A nanobody against ClpS, edit by edit

The nanobody covers a patch of helix and loop on ClpS, the ATP-dependent Clp protease adapter protein, here from Rhodobacterales. The patch mixes hydrophobic side chains with acidic and basic ones. Every structure and binding outcome below comes from computation, and none has been measured.

Target sequence: MQTTQTNLMTSRLTIRAQNDGSDSDIGDQNGDTALATKPKSKTARPPMYKVMLLNDDYTPMEFVVHVLERFFGIGHSGAIELMLTVHKKGLAVVGVFSHEIAETKVMQVMECARQHEHPLQCTMEKE

Starting nanobody: EVQLVESGGGLVQAGGSLRLSCVASGIIVRDNLMAWYRQPPGNERDWVATIYRDDTIYADSVKGRFTVSRDNAKNTLYLQMNSLEPEDTATYYCWDADNEIWGQGTLVTVSS

Structure prediction before any mutation:
């Protein structure tokens, strides 16, 4: 169900964490050890977090589809495929976001599920 | 061996009704996520409806007109199609999601 996840598999940000190398952000490019006054710096992307829905036997399928459409902007046919994936695989990644956005999405889904008395679980982990 | 055999297709006038059957062997239909798909002539296979235990969900294009149900004693899945329209013309397939098995399909033709 990758075509309807709004292409979240491709990074939207050019900034990502890197271990070593050169960059050109606020900090200067650094050499090996040479720039004792300037540490090596790299253009870092913020860490990204995948948000996941977990399968259960009690949450109505229509509610799962609704959650995917409303909170993740997934089109109807893609939401159906993701819902089926959650059933088949036990869980599915439904979006990838910055830490703060991922936390907000998890909270929105969990609150919506609890308000409707569904046991649906939503979680996040670093990509 | 898992087998799904659809039947009940045929020619029907617009506004009419038809009930499709999918007889399963090698699985227990109640325990599996089962679905109906359809493939209109010259087009891709489209999802129609899914049933899992007592829960059902339908494509918007068929909601209110089609009803999926099951007879556990006969291990058979049904699709009741009412208020048929020419755009419902397709080969209808039963699908078992857990084993990823398709039936052979049954042709429904809706004439205007």

Residues are numbered sequentially along each chain, with no antibody numbering scheme. In the starting model, binder T50, Y52, D55 and I57 of CDR2 gather around target M61, while binder R53 forms a salt bridge with target D57. Binder L33 and W95 rest on target L84, and binder W47 on target I80. Each trial edits the baseline, meaning the best design so far, and is compared with it.

Trial 1 is L33F, in CDR1. If the binder takes this edit, its complex is predicted to form far less readily. The leucine lies against target L84 and H87, whereas the phenylalanine variant has no reliable docked position. A rigid aromatic ring may fit poorly in the space the branched leucine fills.

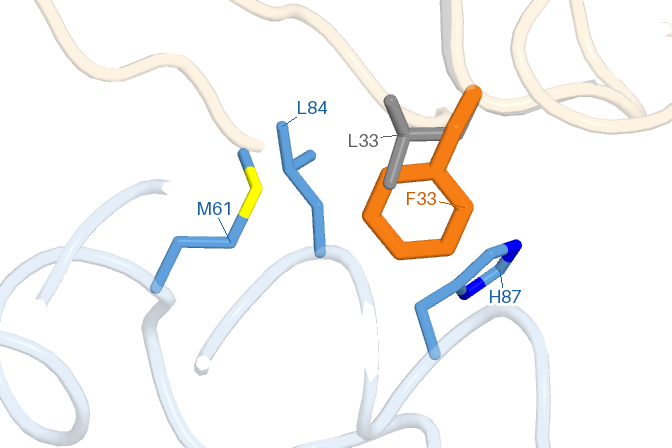
L33F overlaid on the baseline pose near target M61, L84 and H87, with the old side chain gray, the new one orange and target residues blue. Only one of the repeated predictions is pictured each time, with dashes for its possible hydrogen bonds; the description keeps to bonds found in a majority of the models.

Trial 2 is D55W, in CDR2. My prediction is that it weakens binding greatly. The aspartate touches target P60 and M61 and hydrogen bonds to the M61 backbone. With tryptophan, the model cannot settle on a complex. The indole is bulky and cannot accept a hydrogen bond as a carboxylate does, and either difference could matter.

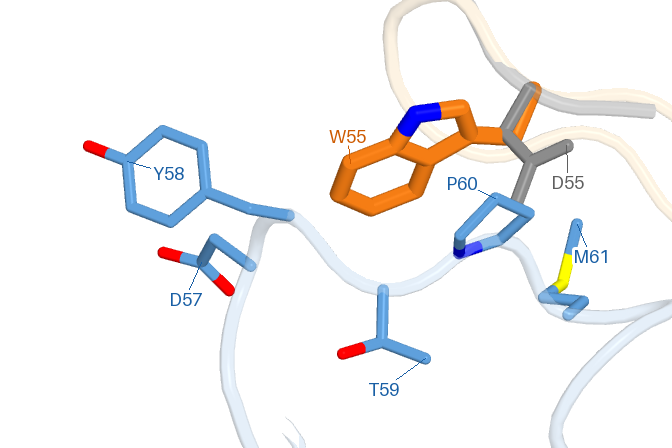
D55W overlaid on the baseline pose, beside target D57 through M61.

Trial 3 is I51P, in CDR2. The predicted consequence is much weaker binding. The isoleucine only grazes target M61, yet the proline variant cannot be placed with confidence. Proline restricts the backbone and removes an amide hydrogen, so it may distort the stretch that presents binder T50 and Y52.

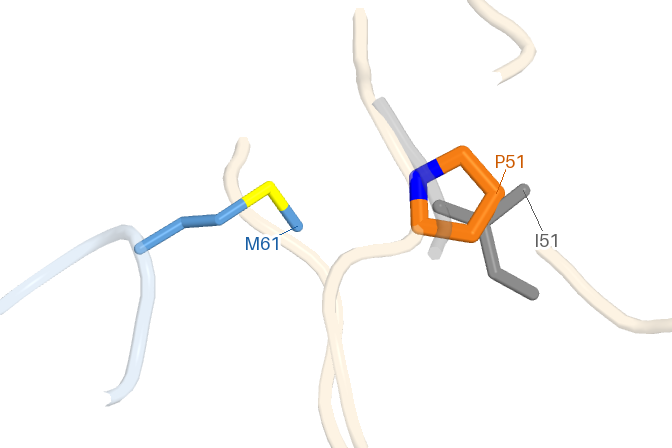
I51P overlaid on the baseline pose, near target M61.

Trial 4 is D55Y. This variant is predicted to engage the target far less strongly than the baseline does. No dependable pose emerges to replace the aspartate's contacts with target P60 and M61. Tyrosine can hydrogen bond, but its hydroxyl sits beyond a large ring, probably ill placed for the M61 backbone.

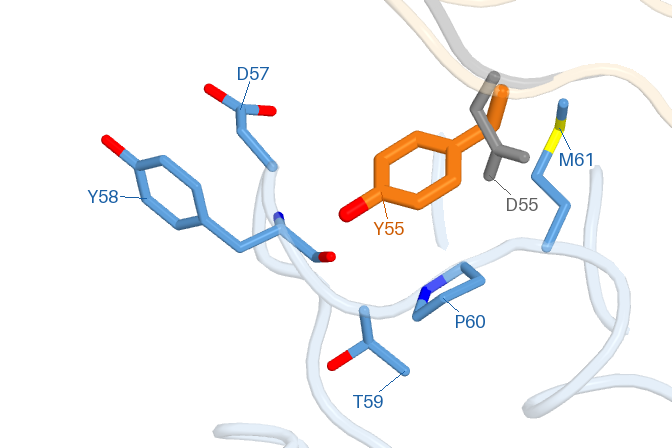
D55Y overlaid on the baseline pose, beside target D57 through M61.

Trial 5 is D55M. With this edit, the complex is expected to form much less readily, and its docking becomes uncertain. Methionine is flexible and might seem a natural neighbor for target P60 and M61, but its sulfur is a poor hydrogen bond acceptor. Aromatic bulk is therefore unlikely to be the whole problem at this position.

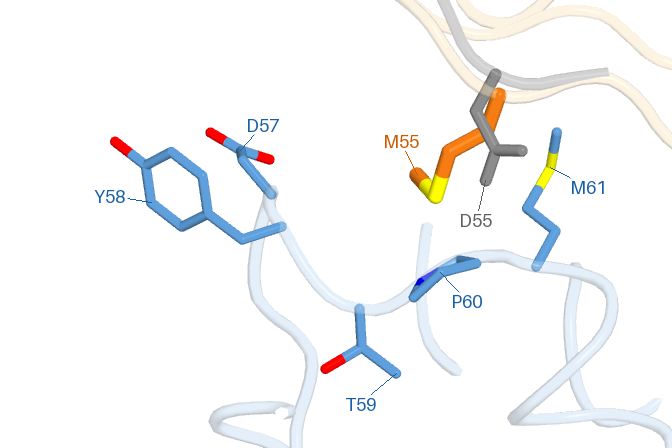
D55M overlaid on the baseline pose, beside target D57 through M61.

Trial 6 is T56A, in CDR2. I expect it to weaken binding. Threonine and alanine both just brush target M61, so the contacts do not explain the loss. The threonine may help hold the shape of the loop between binder D55 and I57.

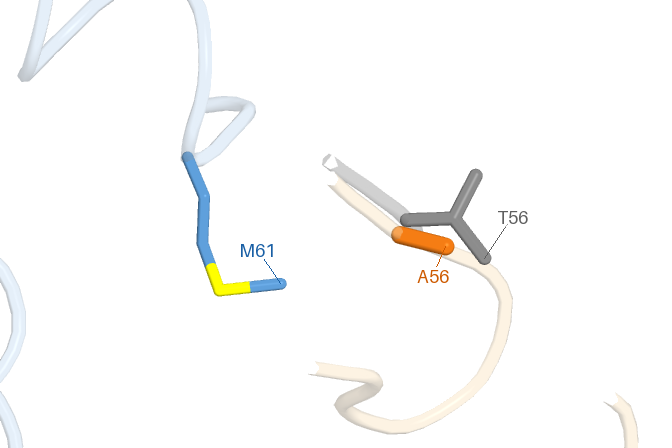
T56A, shown with target M61.

Trial 7 is D55S. Its computed consequence is greatly weakened binding, again without a trustworthy pose. Serine is small and polar, so crowding is an unlikely cause. Its short, neutral side chain probably cannot reproduce the aspartate's hold on the backbone of target M61.

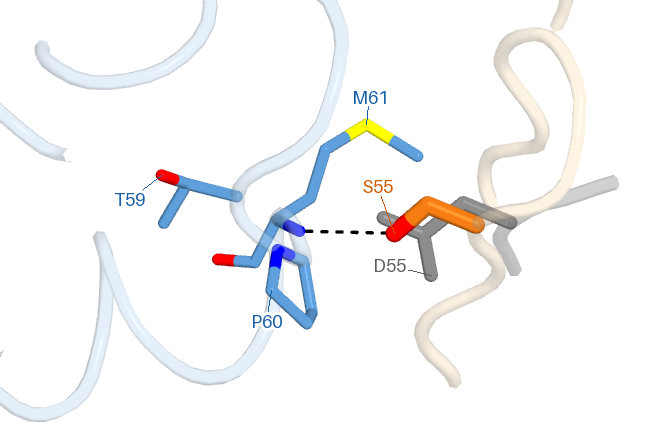
D55S, shown with target T59, P60 and M61.

Trial 8 is D55E. In the model, this variant engages the target more strongly than the baseline does. Glutamate keeps the contacts with target P60 and M61, and now hydrogen bonds to the backbone of both M61 and E62. The extra methylene plausibly lets the carboxylate reach both amides. Elsewhere, binder E100 gains a salt bridge with target K89, while binder I57 leaves target V65 and binder K63 loses its salt bridge to target E62. The gain survives those losses and the nearness of E55 to the like charge of target E62. D55E is carried into the baseline.

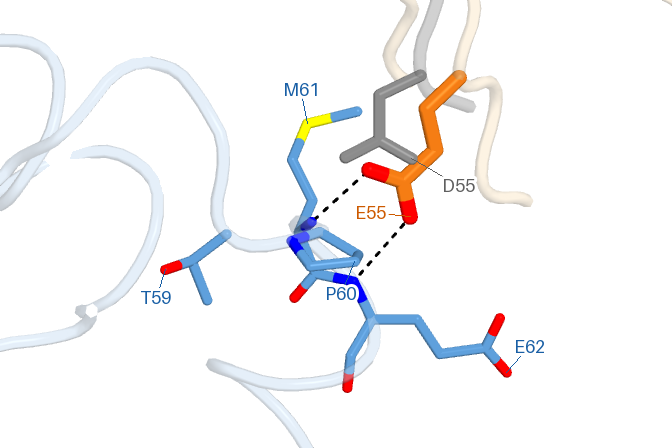
D55E, shown with target T59, P60, M61 and E62.

Trial 9 is I51H. If the binder carries it, the complex is predicted to form less readily. Histidine is as marginal a contact for target M61 as isoleucine, but the distant salt bridge from binder E100 to target K89 disappears. Taken with the proline result, this suggests that I51 matters indirectly, perhaps as hydrophobic support for CDR2.

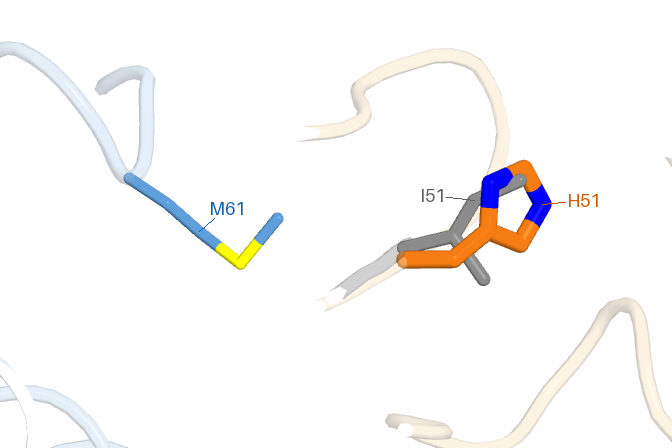
I51H near target M61, with the old binder overlaid on the new pose.

Trial 10 is I57P, in CDR2. My guess from the model is that it weakens binding severely. The isoleucine sits against target M61 and E62, and with proline no convincing complex is found. Proline offers less reach for that packing and may also bend the local backbone.

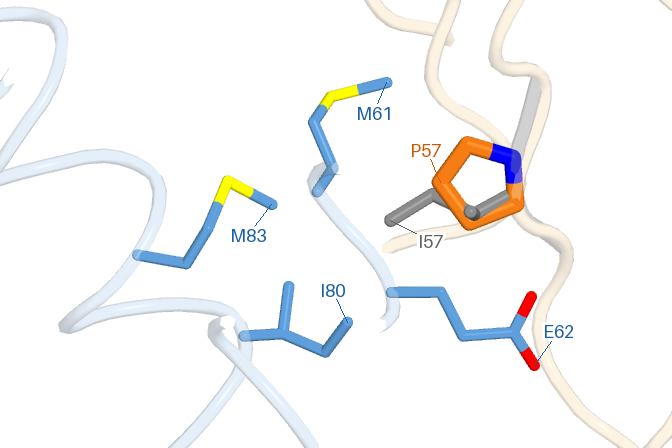
I57P overlaid on the baseline pose, near target M61, E62, I80 and M83.

Trial 11 is I57K. The expected consequence is far weaker binding. Lysine might in principle pair with target E62, but the variant has no well-defined placement. The site seems to value hydrophobic packing against target M61 above a possible charge pair.

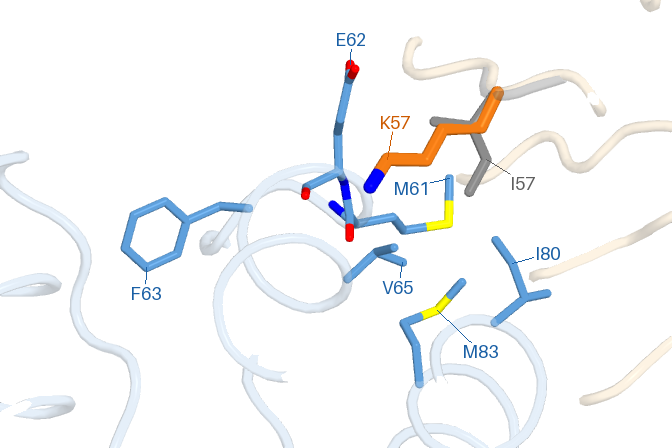
I57K overlaid on the baseline pose, near target M61, E62, V65, I80 and M83.

Trial 12 is E100D, in CDR3. The variant is computed to engage the target more strongly than the baseline does. The glutamate leans on target K88 while forming its salt bridge with K89. The shorter aspartate both touches K88 and pairs with its charge. The pose shifts, and binder D98 comes to rest against target H87. The benefit may come from this new seating as much as from the change of lysine partner. E100D joins D55E in the baseline.

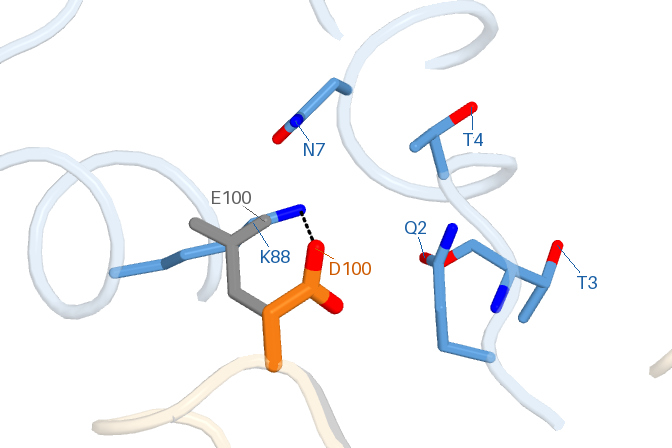
E100D near target K88, T3, T4 and N7, with the old binder overlaid on the new pose.

Trial 13 is D98P, in CDR3. Under this edit, the modelled complex forms far less readily. The aspartate lies against target H87 and hydrogen bonds to it, while proline makes no lasting contact with the target. The binder moves, and the baseline's hydrogen bond from framework Y37 to target E81 is also lost. Both the missing carboxylate and a constrained loop could contribute, and this trial cannot separate them.

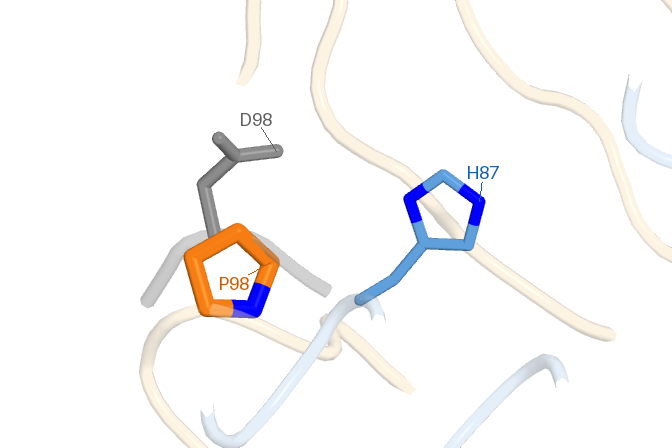
D98P, shown with target H87.

Trial 14 is I57L. I predict that it leaves binding about unchanged. Leucine keeps the contacts with target M61 and E62, and binder L33 now also reaches M61. Set beside proline and lysine, this suggests that position 57 needs an aliphatic side chain of about this size, with some freedom in its branching. The baseline keeps I57.

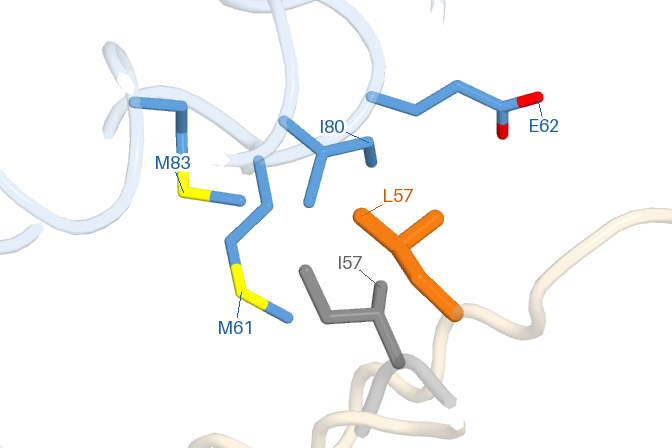
I57L, shown with target M61, E62, I80 and M83.

Trial 15 is L33Y. The modelled consequence is a large loss of binding. Tyrosine keeps the leucine's contact with target H87 but trades L84 for M61. The pose changes, and binder Y52 comes away from H87. As with phenylalanine, the ring appears to upset an arrangement that leucine suits.

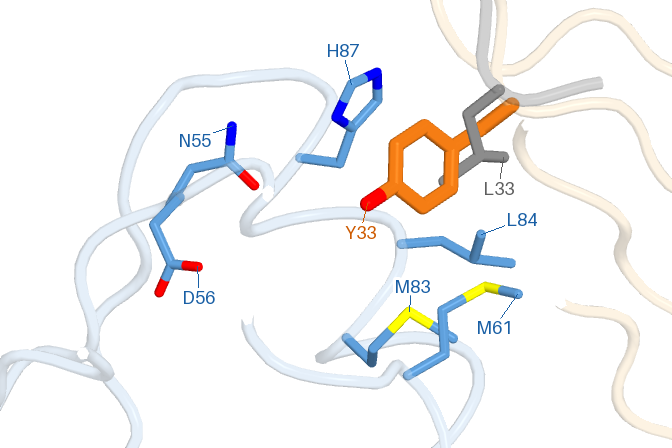
L33Y, shown with target M61, M83, L84 and H87.

Trial 16 is E55L. This variant is expected to engage the target much less strongly than the baseline does, and it docks in no reliable way. Leucine could offer a hydrophobic surface to target P60 and M61, but its side chain cannot make the glutamate's hydrogen bonds to the M61 and E62 backbone. Once more, the carboxylate looks like the important feature.

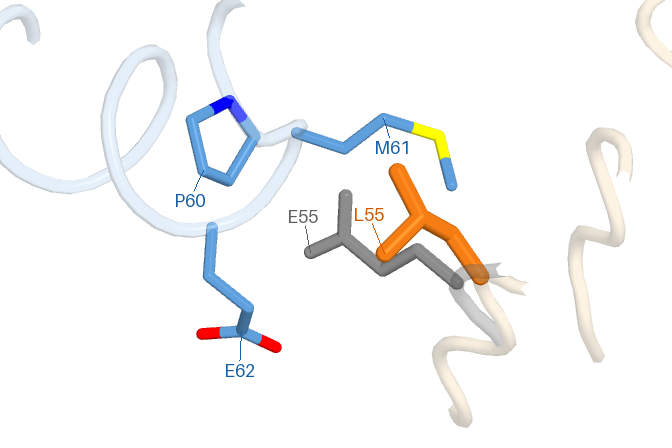
E55L overlaid on the baseline pose, beside target P60, M61 and E62.

Trial 17 is A97V, in CDR3. If the binder takes this edit, the complex is predicted to form about as readily. Alanine scarcely reaches target H87 and K88, whereas valine packs against both, and binder L33 picks up target M61. There is apparently room for the larger side chain, but the added contact brings no clear gain. The baseline keeps A97.

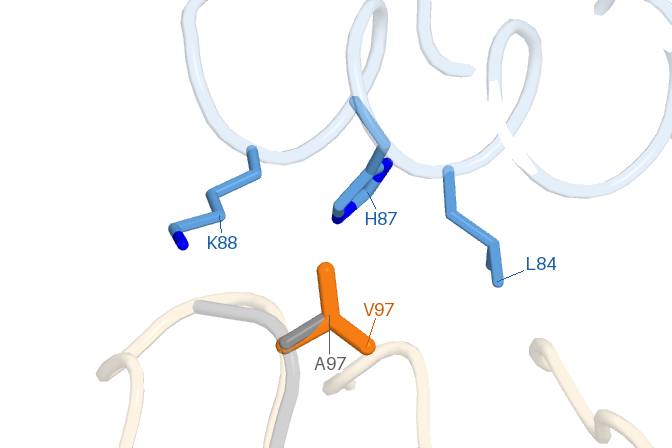
A97V, shown with target L84, H87 and K88.

Trial 18 is E55D, restoring the starting residue while keeping D100. My expectation is that it weakens binding. Aspartate still touches target M61 and bonds to its backbone, but loses P60 and the bond to the E62 backbone. Binder Y37 also loses its hydrogen bond to target E81. Glutamate's advantage thus holds with either acid at position 100, consistent with its longer reach.

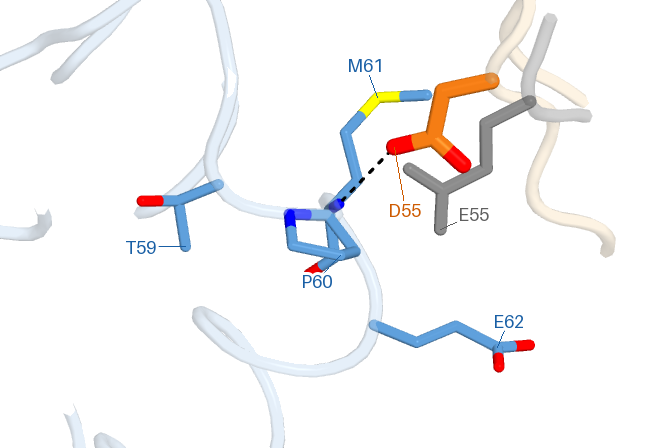
E55D, shown with target T59, P60, M61 and E62.

Trial 19 is D100G. The predicted consequence is sharply weakened binding. Glycine gives up the salt bridge and hardly meets target K88. Binder W95 also loses contact with K88, and binder D98 no longer packs against target H87. The aspartate seems to anchor this part of CDR3, though glycine's flexibility may add to the damage.

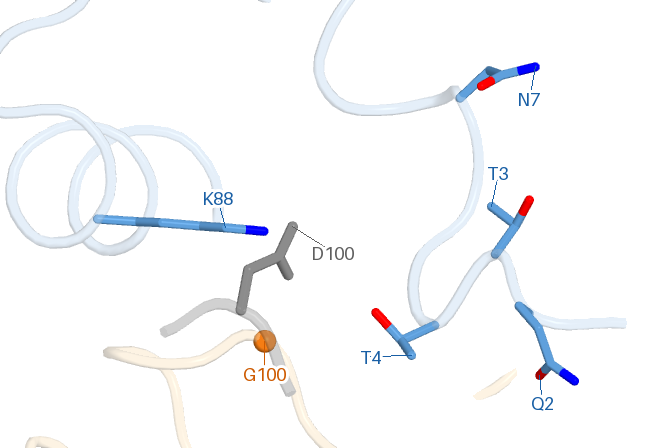
D100G, shown with target K88, T3, T4 and N7.

The best design overall carries D55E and E100D. It is predicted to bind far better than the starting nanobody, and its interface is modelled with confidence.

Final nanobody: EVQLVESGGGLVQAGGSLRLSCVASGIIVRDNLMAWYRQPPGNERDWVATIYRDETIYADSVKGRFTVSRDNAKNTLYLQMNSLEPEDTATYYCWDADNDIWGQGTLVTVSS

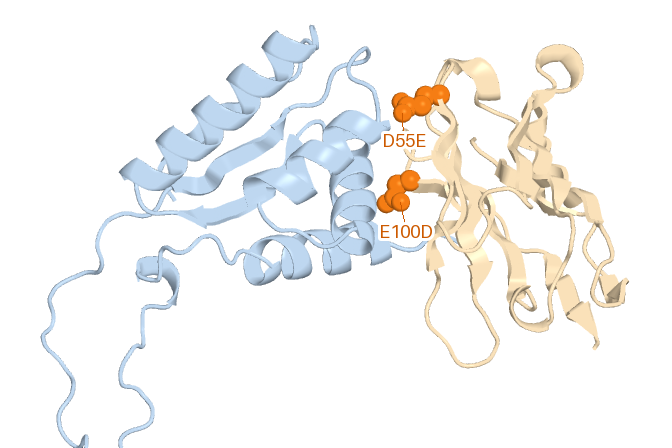
The whole final complex, with the target pale blue, the binder pale orange and the side chains changed by D55E and E100D as orange spheres.

For this target, the predictions favor a carboxylate on each side of a largely hydrophobic contact area. At binder position 55, glutamate does best, reaching the backbone of target M61 and E62, and aspartate comes second. Every neutral replacement tried there fares far worse. At position 100, aspartate paired with target K88 is preferred to glutamate, and glycine is costly. Binder D98, bonded to target H87, is also worth keeping, although only proline was tried in its place.

Between the acids, the predictions favor leucine at binder position 33 against target L84 and H87, and isoleucine or leucine at 57 against target M61. Position 97 accepts alanine or valine. Binder Y37, W47, T50, Y52, R53 and W95 complete the modelled interface, but their preferences are untested. The changes to avoid are aromatic rings at 33, lysine at 57, and proline at 51, 57 or 98. Binder I51 and T56 are best left alone despite their faint contact with the target, since replacing either lowers predicted binding.